The target is a CdiI immunity protein domain-containing protein from Burkholderiaceae.

Target sequence: MPVALYIDDNYHYQDTDYRSGPLNFDDLEAALAEARRIVDDFLAEARQPDRGAGELFTQFKMFGPDPWIVLPGDDSPTVPFSAWDYARERCRELCTGPSQ

Starting minibinder sequence: SARRREEEEKKEEDMRIFSENYGRIMAAVRKAEGDVDDLVDFVDLLDLDLAREVARELAKESPELGEYFLHFVERDQRRQQ

Backbone model:
Amino acid sequence: MPVALYIDDNYHYQDTDYRSGPLNFDDLEAALAEARRIVDDFLAEARQPDRGAGELFTQFKMFGPDPWIVLPGDDSPTVPFSAWDYARERCRELCTGPSQ
Amino acid sequence: SARRREEEEKKEEDMRIFSENYGRIMAAVRKAEGDVDDLVDFVDLLDLDLAREVARELAKESPELGEYFLHFVERDQRRQQ
Repeated sequence: MPVALYIDDNYHYQDTDYRSGPLNFDDLEAALAEARRIVDDFLAEARQPDRGAGELFTQFKMFGPDPWIVLPGDDSPTVPFSAWDYARERCRELCTGPSQ
Repeated sequence: SARRREEEEKKEEDMRIFSENYGRIMAAVRKAEGDVDDLVDFVDLLDLDLAREVARELAKESPELGEYFLHFVERDQRRQQ
């Protein structure tokens, strides 16, 4: 089933003039992969050697992309993917390094 | 457009200003709340008085960033409920 991905800008919160999309995908897994990639690309660009997880996540929340996914059908329901939850965990992974 | 370009440049400037001030912000947080590791989301530790203090420091370099920081704190604390 085709799904749509929209991307909001946290710096322009609630301003749909800065919304990107829709990007259309053949299935949910493809849309989820792109949503994650969008967040990962921001975090990689914003990362610095001395920047901890808290700062990196705050950078994301203030300035980063907020992708969200809409399913086809009546009322076009949104998928319960949270870019903020994803970014929170990714910041911890990236900044605590490979410690196992 | 020139307006769109100006908005993107302002965003990049505000990111830089916030990053340059992050150390001072965390020093103020630690003074008020004690030792905090890098894994803690410091926004959860801000009360209104401290958030206003941070916003005033940011506003010295960017009034818009200072104002945005207060709105961001309110938005973030509400969203985490």

Every structure and binding outcome described here is a computational prediction rather than a measurement.

## Trial 1: Isoleucine at position 28

The first mutation puts isoleucine in place of Ala28, a residue in the binder's first helix with no persistent contact to the target. The variant ranks higher than the starting design and becomes the parent sequence. Ile28 makes no lasting contact either, although elsewhere binder Glu7 settles against target Tyr18 and binder Tyr22 loses its hydrogen bond to the backbone of target Glu55. These shifts do not clearly explain the gain, which may come from better packing within the binder.

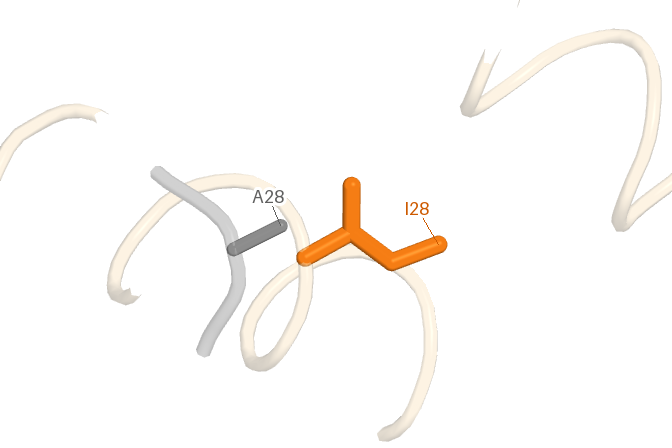
Isoleucine (new side chain, orange) in place of Ala28 (old side chain, gray), with no target residue (otherwise blue) near enough to be drawn. Each close-up shows one of several predicted models, with close polar atoms joined by dashes; the description keeps to bonds found in a majority of the models.

## Trial 2: Histidine at position 14

Histidine is tried in place of Asp14, which reaches from the binder's first helix to hydrogen-bond with target Tyr11 and lies against both that ring and target Phe63. The mutation is predicted to be severely damaging and is discarded. The variant has no reliable modelled placement on the target, so its contacts cannot be read. A bulkier, largely neutral ring may be unable to reproduce the carboxylate's hydrogen bond.

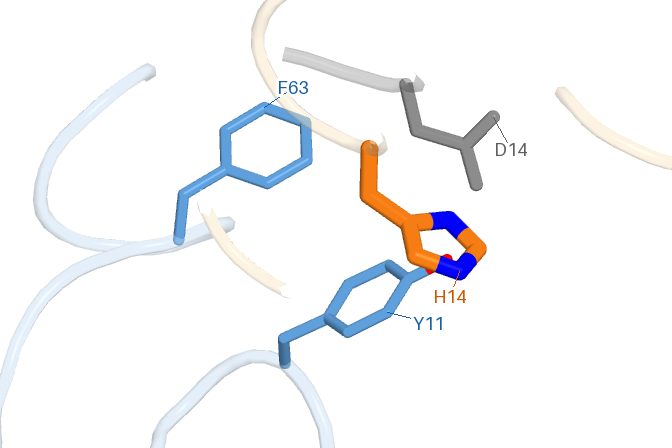
Histidine in place of Asp14, overlaid on the parent's pose beside target Tyr11 and Phe63.

## Trial 3: Histidine at position 40

Binder Val40 sits in a loop and only grazes target Gly54. With histidine in its place, the design ranks about level with the parent sequence, which is retained. His40 has the same marginal contact, suggesting that this side chain contributes little to the interface.

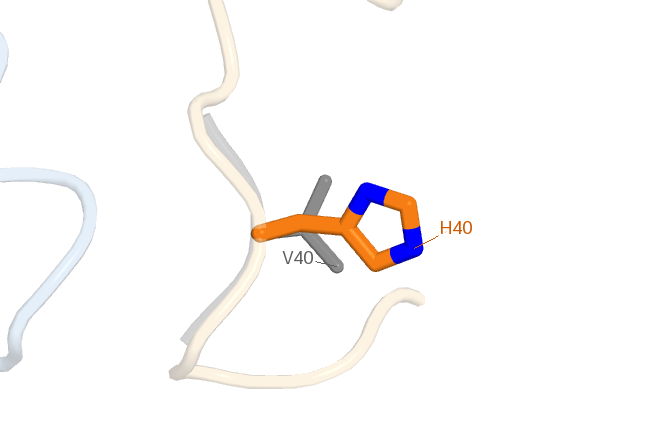
Histidine in place of Val40, with no target residue close enough to appear.

## Trial 4: Arginine at position 15

This trial puts arginine in place of Met15, a first-helix residue resting against target Phe42 and Phe63. The mutation is predicted to be tolerated, with no clear gain, and is not carried forward. Arg15 keeps both aromatic neighbours and adds a salt bridge to target Glu45 and a hydrogen bond to target Gln59. Its long aliphatic stem probably stands in for methionine, while the new polar bonds may be offset by packing lost at binder Asp14, Phe18 and Phe72.

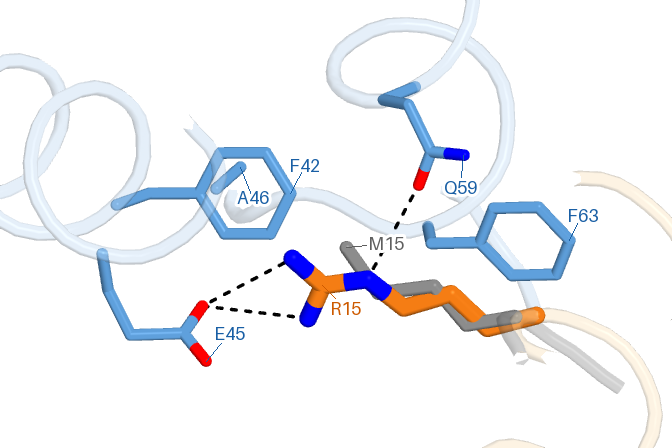
Arginine in place of Met15, with target Phe42, Glu45, Gln59 and Phe63.

## Trial 5: Alanine at position 72

In the binder's third helix, Phe72 lies across target Thr58, Lys61 and Met62. Alanine in its place is predicted to weaken binding, and the parent sequence stands. The methyl group scarcely reaches the target. Although some contacts form elsewhere, binder Tyr68 loses its hydrogen bonds to the target backbone and binder Asp41 its salt bridge to target Lys61. The ring therefore seems both to cover nonpolar surface and to steady its neighbours.

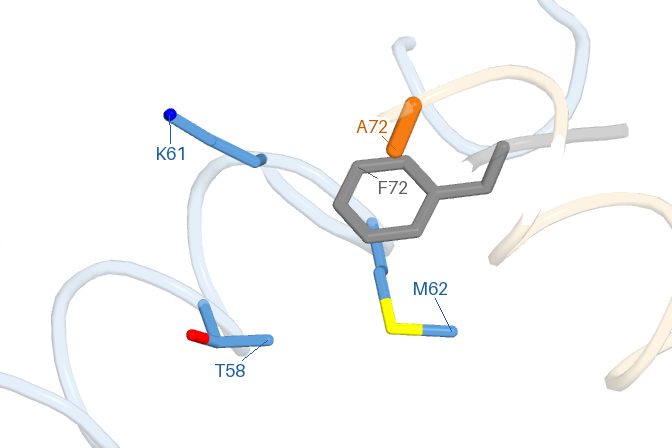
Alanine in place of Phe72, facing target Thr58, Lys61 and Met62.

## Trial 6: Tyrosine at position 75

Tyrosine is introduced in place of Arg75, a third-helix residue that hydrogen-bonds to the backbone of target Asn10 and Lys61 and leans on target Tyr13. The variant is a better predicted binder and becomes the parent sequence, now carrying Ile28 and Tyr75. The tyrosine gives up arginine's hydrogen bonds but touches target Trp84 as well as Tyr13. Target Tyr13 also gains packing from binder Tyr68 and a hydrogen bond with the backbone of binder His71, while binder Tyr22 recovers its bond to target Glu55. A ring plausibly suits this aromatic patch better than a flexible, charged chain.

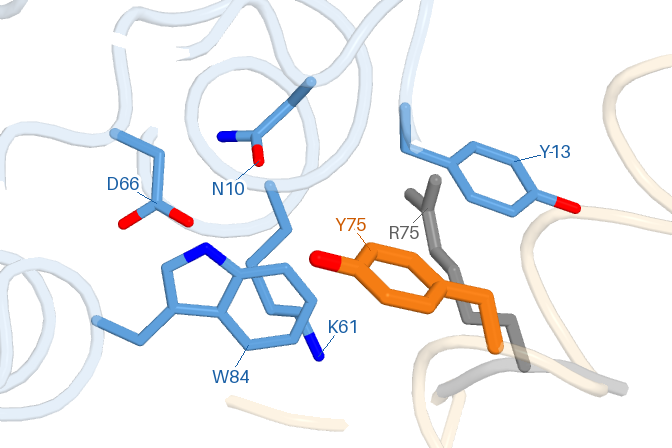
Tyrosine in place of Arg75, among target Asn10, Tyr13, Lys61 and Trp84.

## Trial 7: Asparagine at position 14

Asparagine in place of Asp14 turns the carboxylate beside target Tyr11 and Phe63 into an amide. The design ranks far lower than the parent sequence and is dropped. No dependable bound arrangement emerges. Because the two side chains are nearly the same size, the likely requirement is aspartate's charge or its strength as a hydrogen-bond acceptor, which would also account for the histidine result.

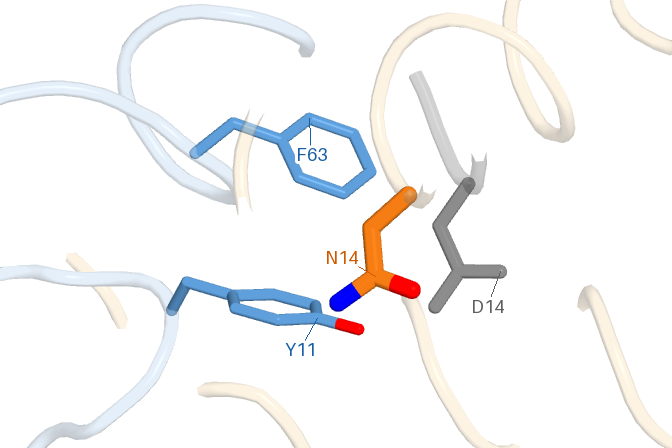
Asparagine in place of Asp14, superimposed on the parent's pose with target Tyr11 and Phe63.

## Trial 8: Histidine at position 22

Tyr22, in the binder's first helix, rests on target Glu55 and hydrogen-bonds to its backbone. With histidine in its place, the design is expected to be a much weaker binder, so tyrosine stays. The modelled complex is too uncertain to supply new contacts, but the shorter ring may fail to span the distance to the target backbone.

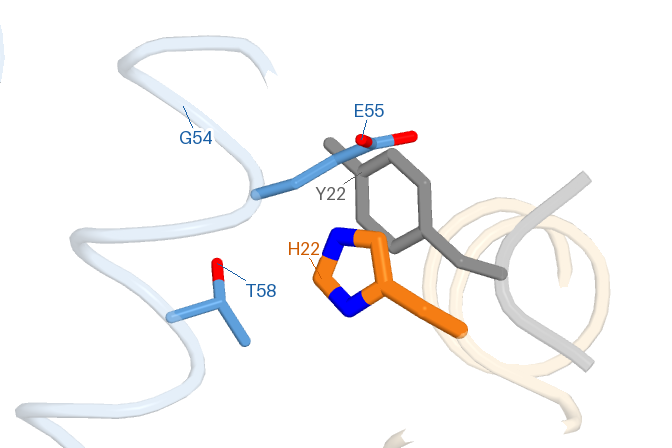
Histidine in place of Tyr22, near target Gly54, Glu55 and Thr58.

## Trial 9: Valine at position 72

Valine is tried in place of Phe72, which in the current parent sequence contacts target Lys61 and Met62. The mutation is predicted to weaken binding greatly and is rejected. The binder cannot be placed on the target with confidence. Hydrophobicity alone appears insufficient here: valine lacks the ring's reach, and its β-branched shape is less favorable in a helix.

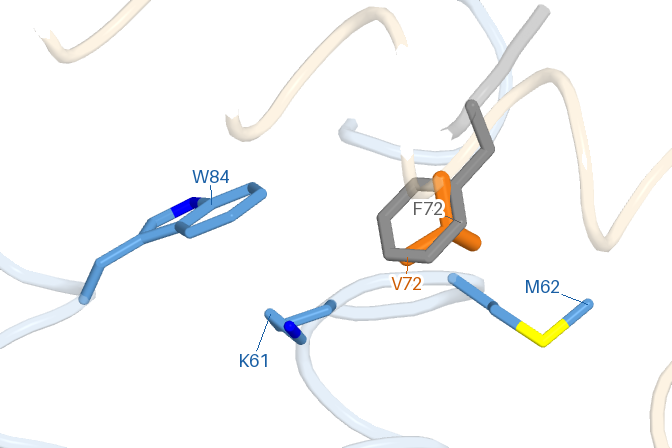
Valine in place of Phe72, with target Lys61, Met62 and Trp84.

## Trial 10: Isoleucine at position 18

From the binder's first helix, Phe18 nestles among target Thr58, Gln59, Met62 and Phe63. Isoleucine in its place gives a much poorer predicted binder, leaving the parent sequence unchanged. Ile18 still meets target Met62 and Phe63 but no longer Thr58 or Gln59, and binder Ser19, Asp41 and Tyr68 lose polar contacts. The broad, flat ring probably seats the binder against this target helix in a way the smaller side chain cannot.

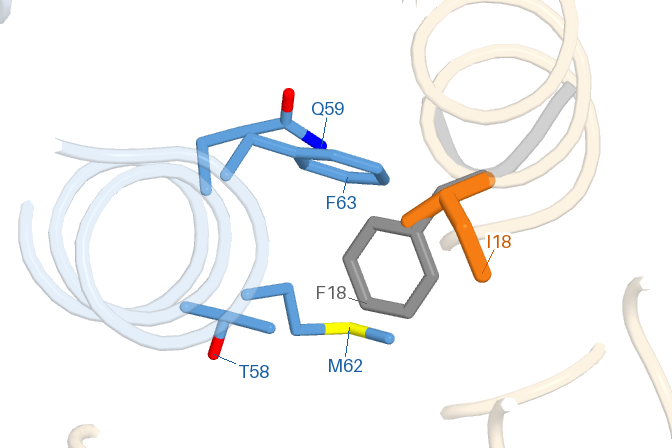
Isoleucine in place of Phe18, opposite target Thr58, Gln59, Met62 and Phe63.

## Trial 11: Glutamate at position 68

Tyr68, in the binder's third helix, hydrogen-bonds to the backbone of target Asn10 and Met62 and packs among target Tyr11, Tyr13 and Met62. Glutamate in its place ranks lower and is not kept. Glu68 only brushes the target tyrosines, and binder Phe18 loses contact with target Phe63. A new hydrogen bond from binder Lys10 to target Tyr11 apparently cannot make up for the missing ring and its backbone bonds.

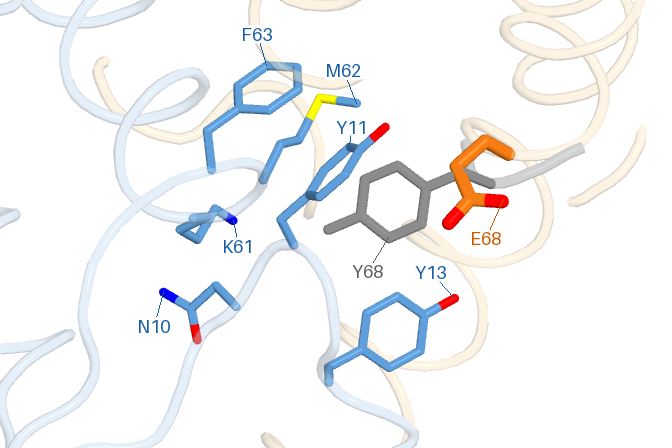
Glutamate in place of Tyr68, with target Asn10, Tyr11, Tyr13 and Met62.

## Trial 12: Valine at position 68

Valine in place of Tyr68 offers a small nonpolar group to the same site around target Tyr11, Tyr13 and Met62. The mutation is predicted to be highly damaging and is set aside. Val68 still touches target Tyr11 and Met62, but the hydrogen bonds to the target backbone disappear, as does the bond between binder His71 and target Tyr13. Partial packing seems a poor substitute for tyrosine's length and hydroxyl.

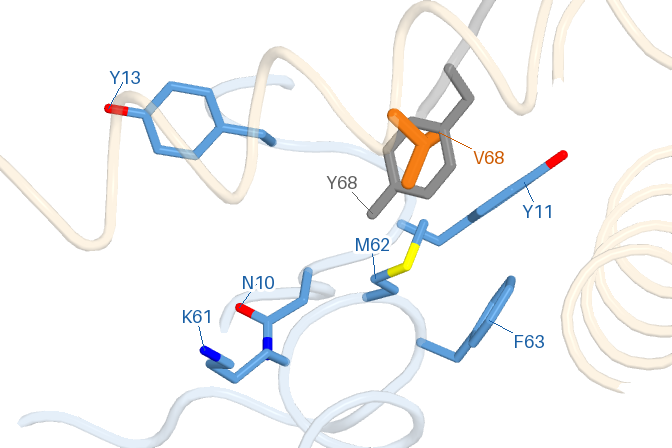
Valine in place of Tyr68, beside target Tyr11, Tyr13 and Met62.

## Trial 13: Isoleucine at position 68

Isoleucine in place of Tyr68 brings a somewhat larger aliphatic group to the site by target Tyr11, Tyr13 and Met62. The variant ranks far below the parent sequence, which is retained. Ile68 makes only glancing contact with target Met62, and binder Asp41 parts from target Phe57 and Lys61. The extra carbon brings no rescue, suggesting that β-branched aliphatic residues fit this helical position badly.

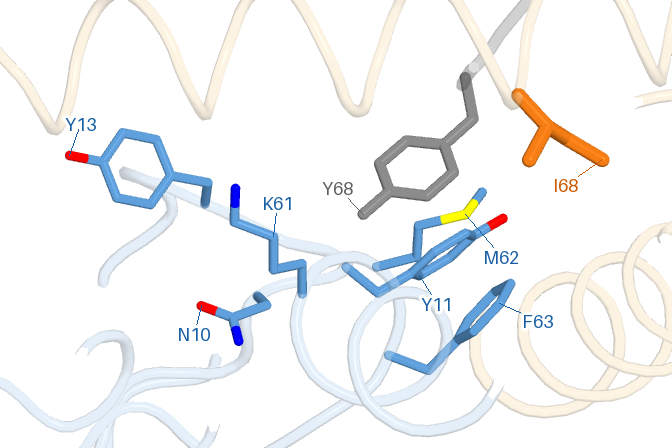
Isoleucine in place of Tyr68, near target Tyr11, Tyr13, Lys61 and Met62.

## Trial 14: Arginine at position 40

In the current parent sequence, the loop residue Val40 lies against target Phe57. Arginine in its place is predicted to leave binding about the same and is not adopted. Arg40 merely skims target Gly54. Binder Asp38 gains a backbone hydrogen bond to that glycine, while binder Asp14, Ser19 and Tyr22 lose contacts. As with histidine, the identity of this side chain appears to matter little.

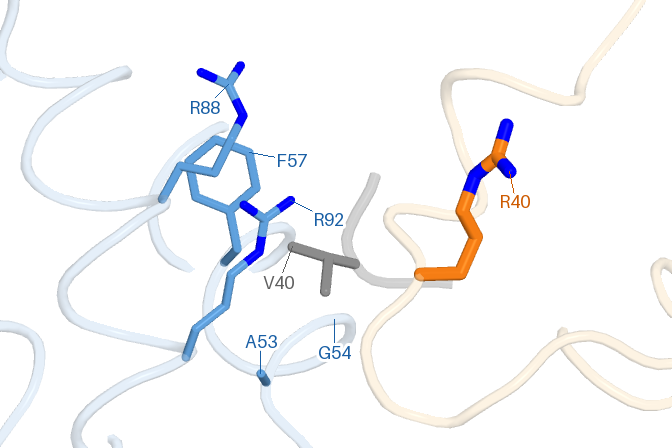
Arginine in place of Val40, with target Gly54, Phe57, Arg88 and Arg92.

## Trial 15: Glutamine at position 68

Glutamine in place of Tyr68 substitutes a neutral amide for the phenol that bonds to the backbone of target Asn10 and Met62. The design is expected to be a weaker binder and is not carried forward. Gln68 lies against target Tyr11 and hydrogen-bonds to its backbone, but loses tyrosine's other contacts. Glutamine and glutamate may cost less than valine and isoleucine because they are more flexible and better suited to a helix.

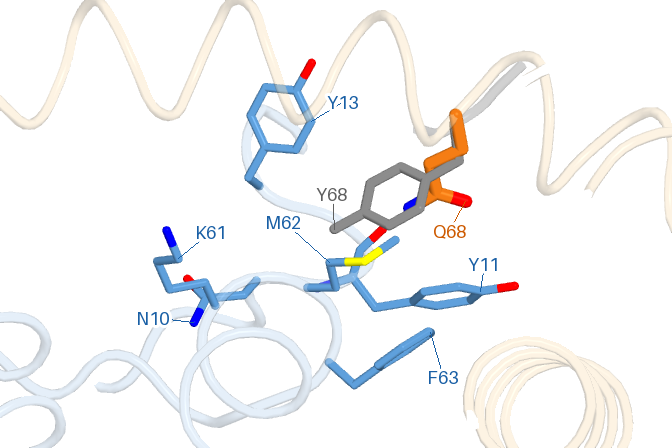
Glutamine in place of Tyr68, among target Asn10, Tyr11, Tyr13 and Met62.

## Trial 16: Tyrosine at position 79

Near the end of the binder's third helix, Arg79 forms a salt bridge with target Asp66 and lies along target Trp84. Tyrosine in its place is predicted to weaken binding, so arginine remains. Tyr79 keeps the tryptophan contact but cannot pair with the aspartate's charge, which is the most likely source of the loss.

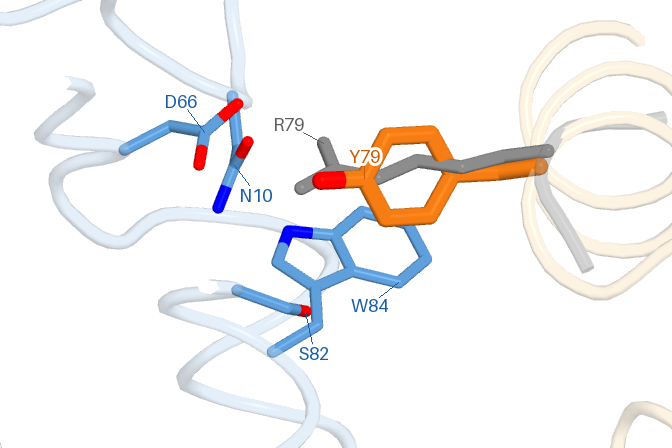
Tyrosine in place of Arg79, beside target Asp66 and Trp84.

## Trial 17: Glutamine at position 72

Glutamine is tried in place of Phe72, the binder ring covering target Lys61 and Met62. The variant is a far poorer predicted binder and is discarded. Gln72 hydrogen-bonds to the backbone of target Lys61 but loses the ring's packing, and binder Ser19 and His71 lose their bonds to target Glu55 and Tyr13, respectively. Together with alanine and valine, this points to a need for a large nonpolar ring, although the contacts do not explain why alanine costs least.

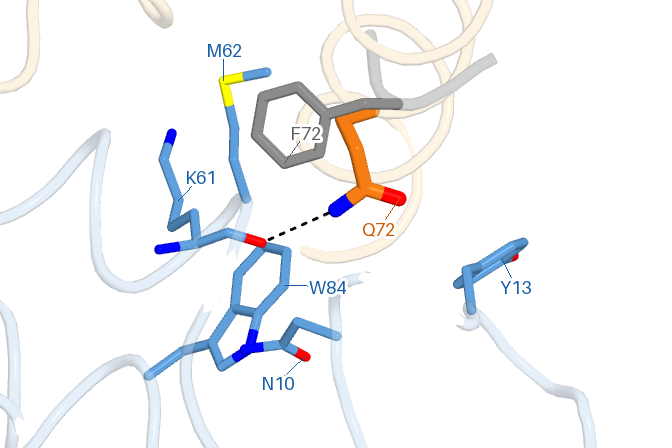
Glutamine in place of Phe72, with target Tyr13, Lys61, Met62 and Trp84.

## What the predictions favor

The best design is the parent sequence established in trial 6, with isoleucine in place of Ala28 and tyrosine in place of Arg75. It ranks far higher than the starting design, and its interface is predicted with confidence.

Final sequence: SARRREEEEKKEEDMRIFSENYGRIMAIVRKAEGDVDDLVDFVDLLDLDLAREVARELAKESPELGEYFLHFVEYDQRRQQ

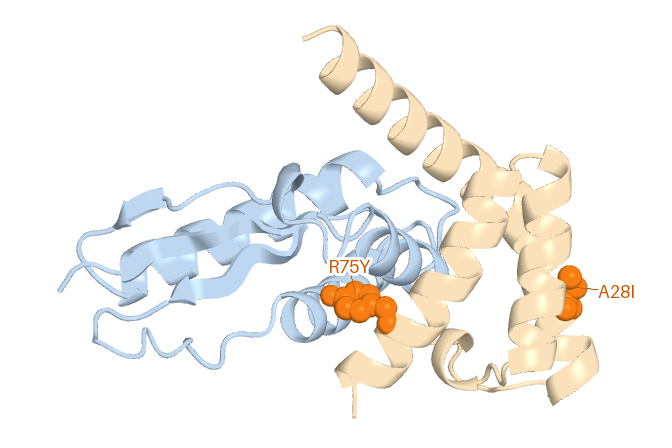
The final complex, with the target in pale blue, the binder in pale orange and the side chains that differ from the start as orange spheres.

The predictions favor a binder that presents aromatic rings to the target surface around Met62, Phe63, Tyr11 and Tyr13. On the binder, this means phenylalanine at positions 18 and 72 for broad packing, tyrosine at 22 and 68 to combine packing with hydrogen bonds to the target backbone, and tyrosine at 75 against target Tyr13 and Trp84. Charged residues are favored at particular sites: aspartate at binder position 14, facing target Tyr11, and arginine at 79, facing target Asp66. Away from direct contact, isoleucine is preferred to alanine at binder position 28.

Binder position 15 accepts arginine as well as methionine, and position 40 accepts histidine or arginine, all without predicted gain. The changes to avoid in the binder are replacing the rings at 18, 68 or 72 with smaller aliphatic or polar groups, especially β-branched ones, shortening Tyr22 to histidine, and removing the charge of Asp14 or Arg79.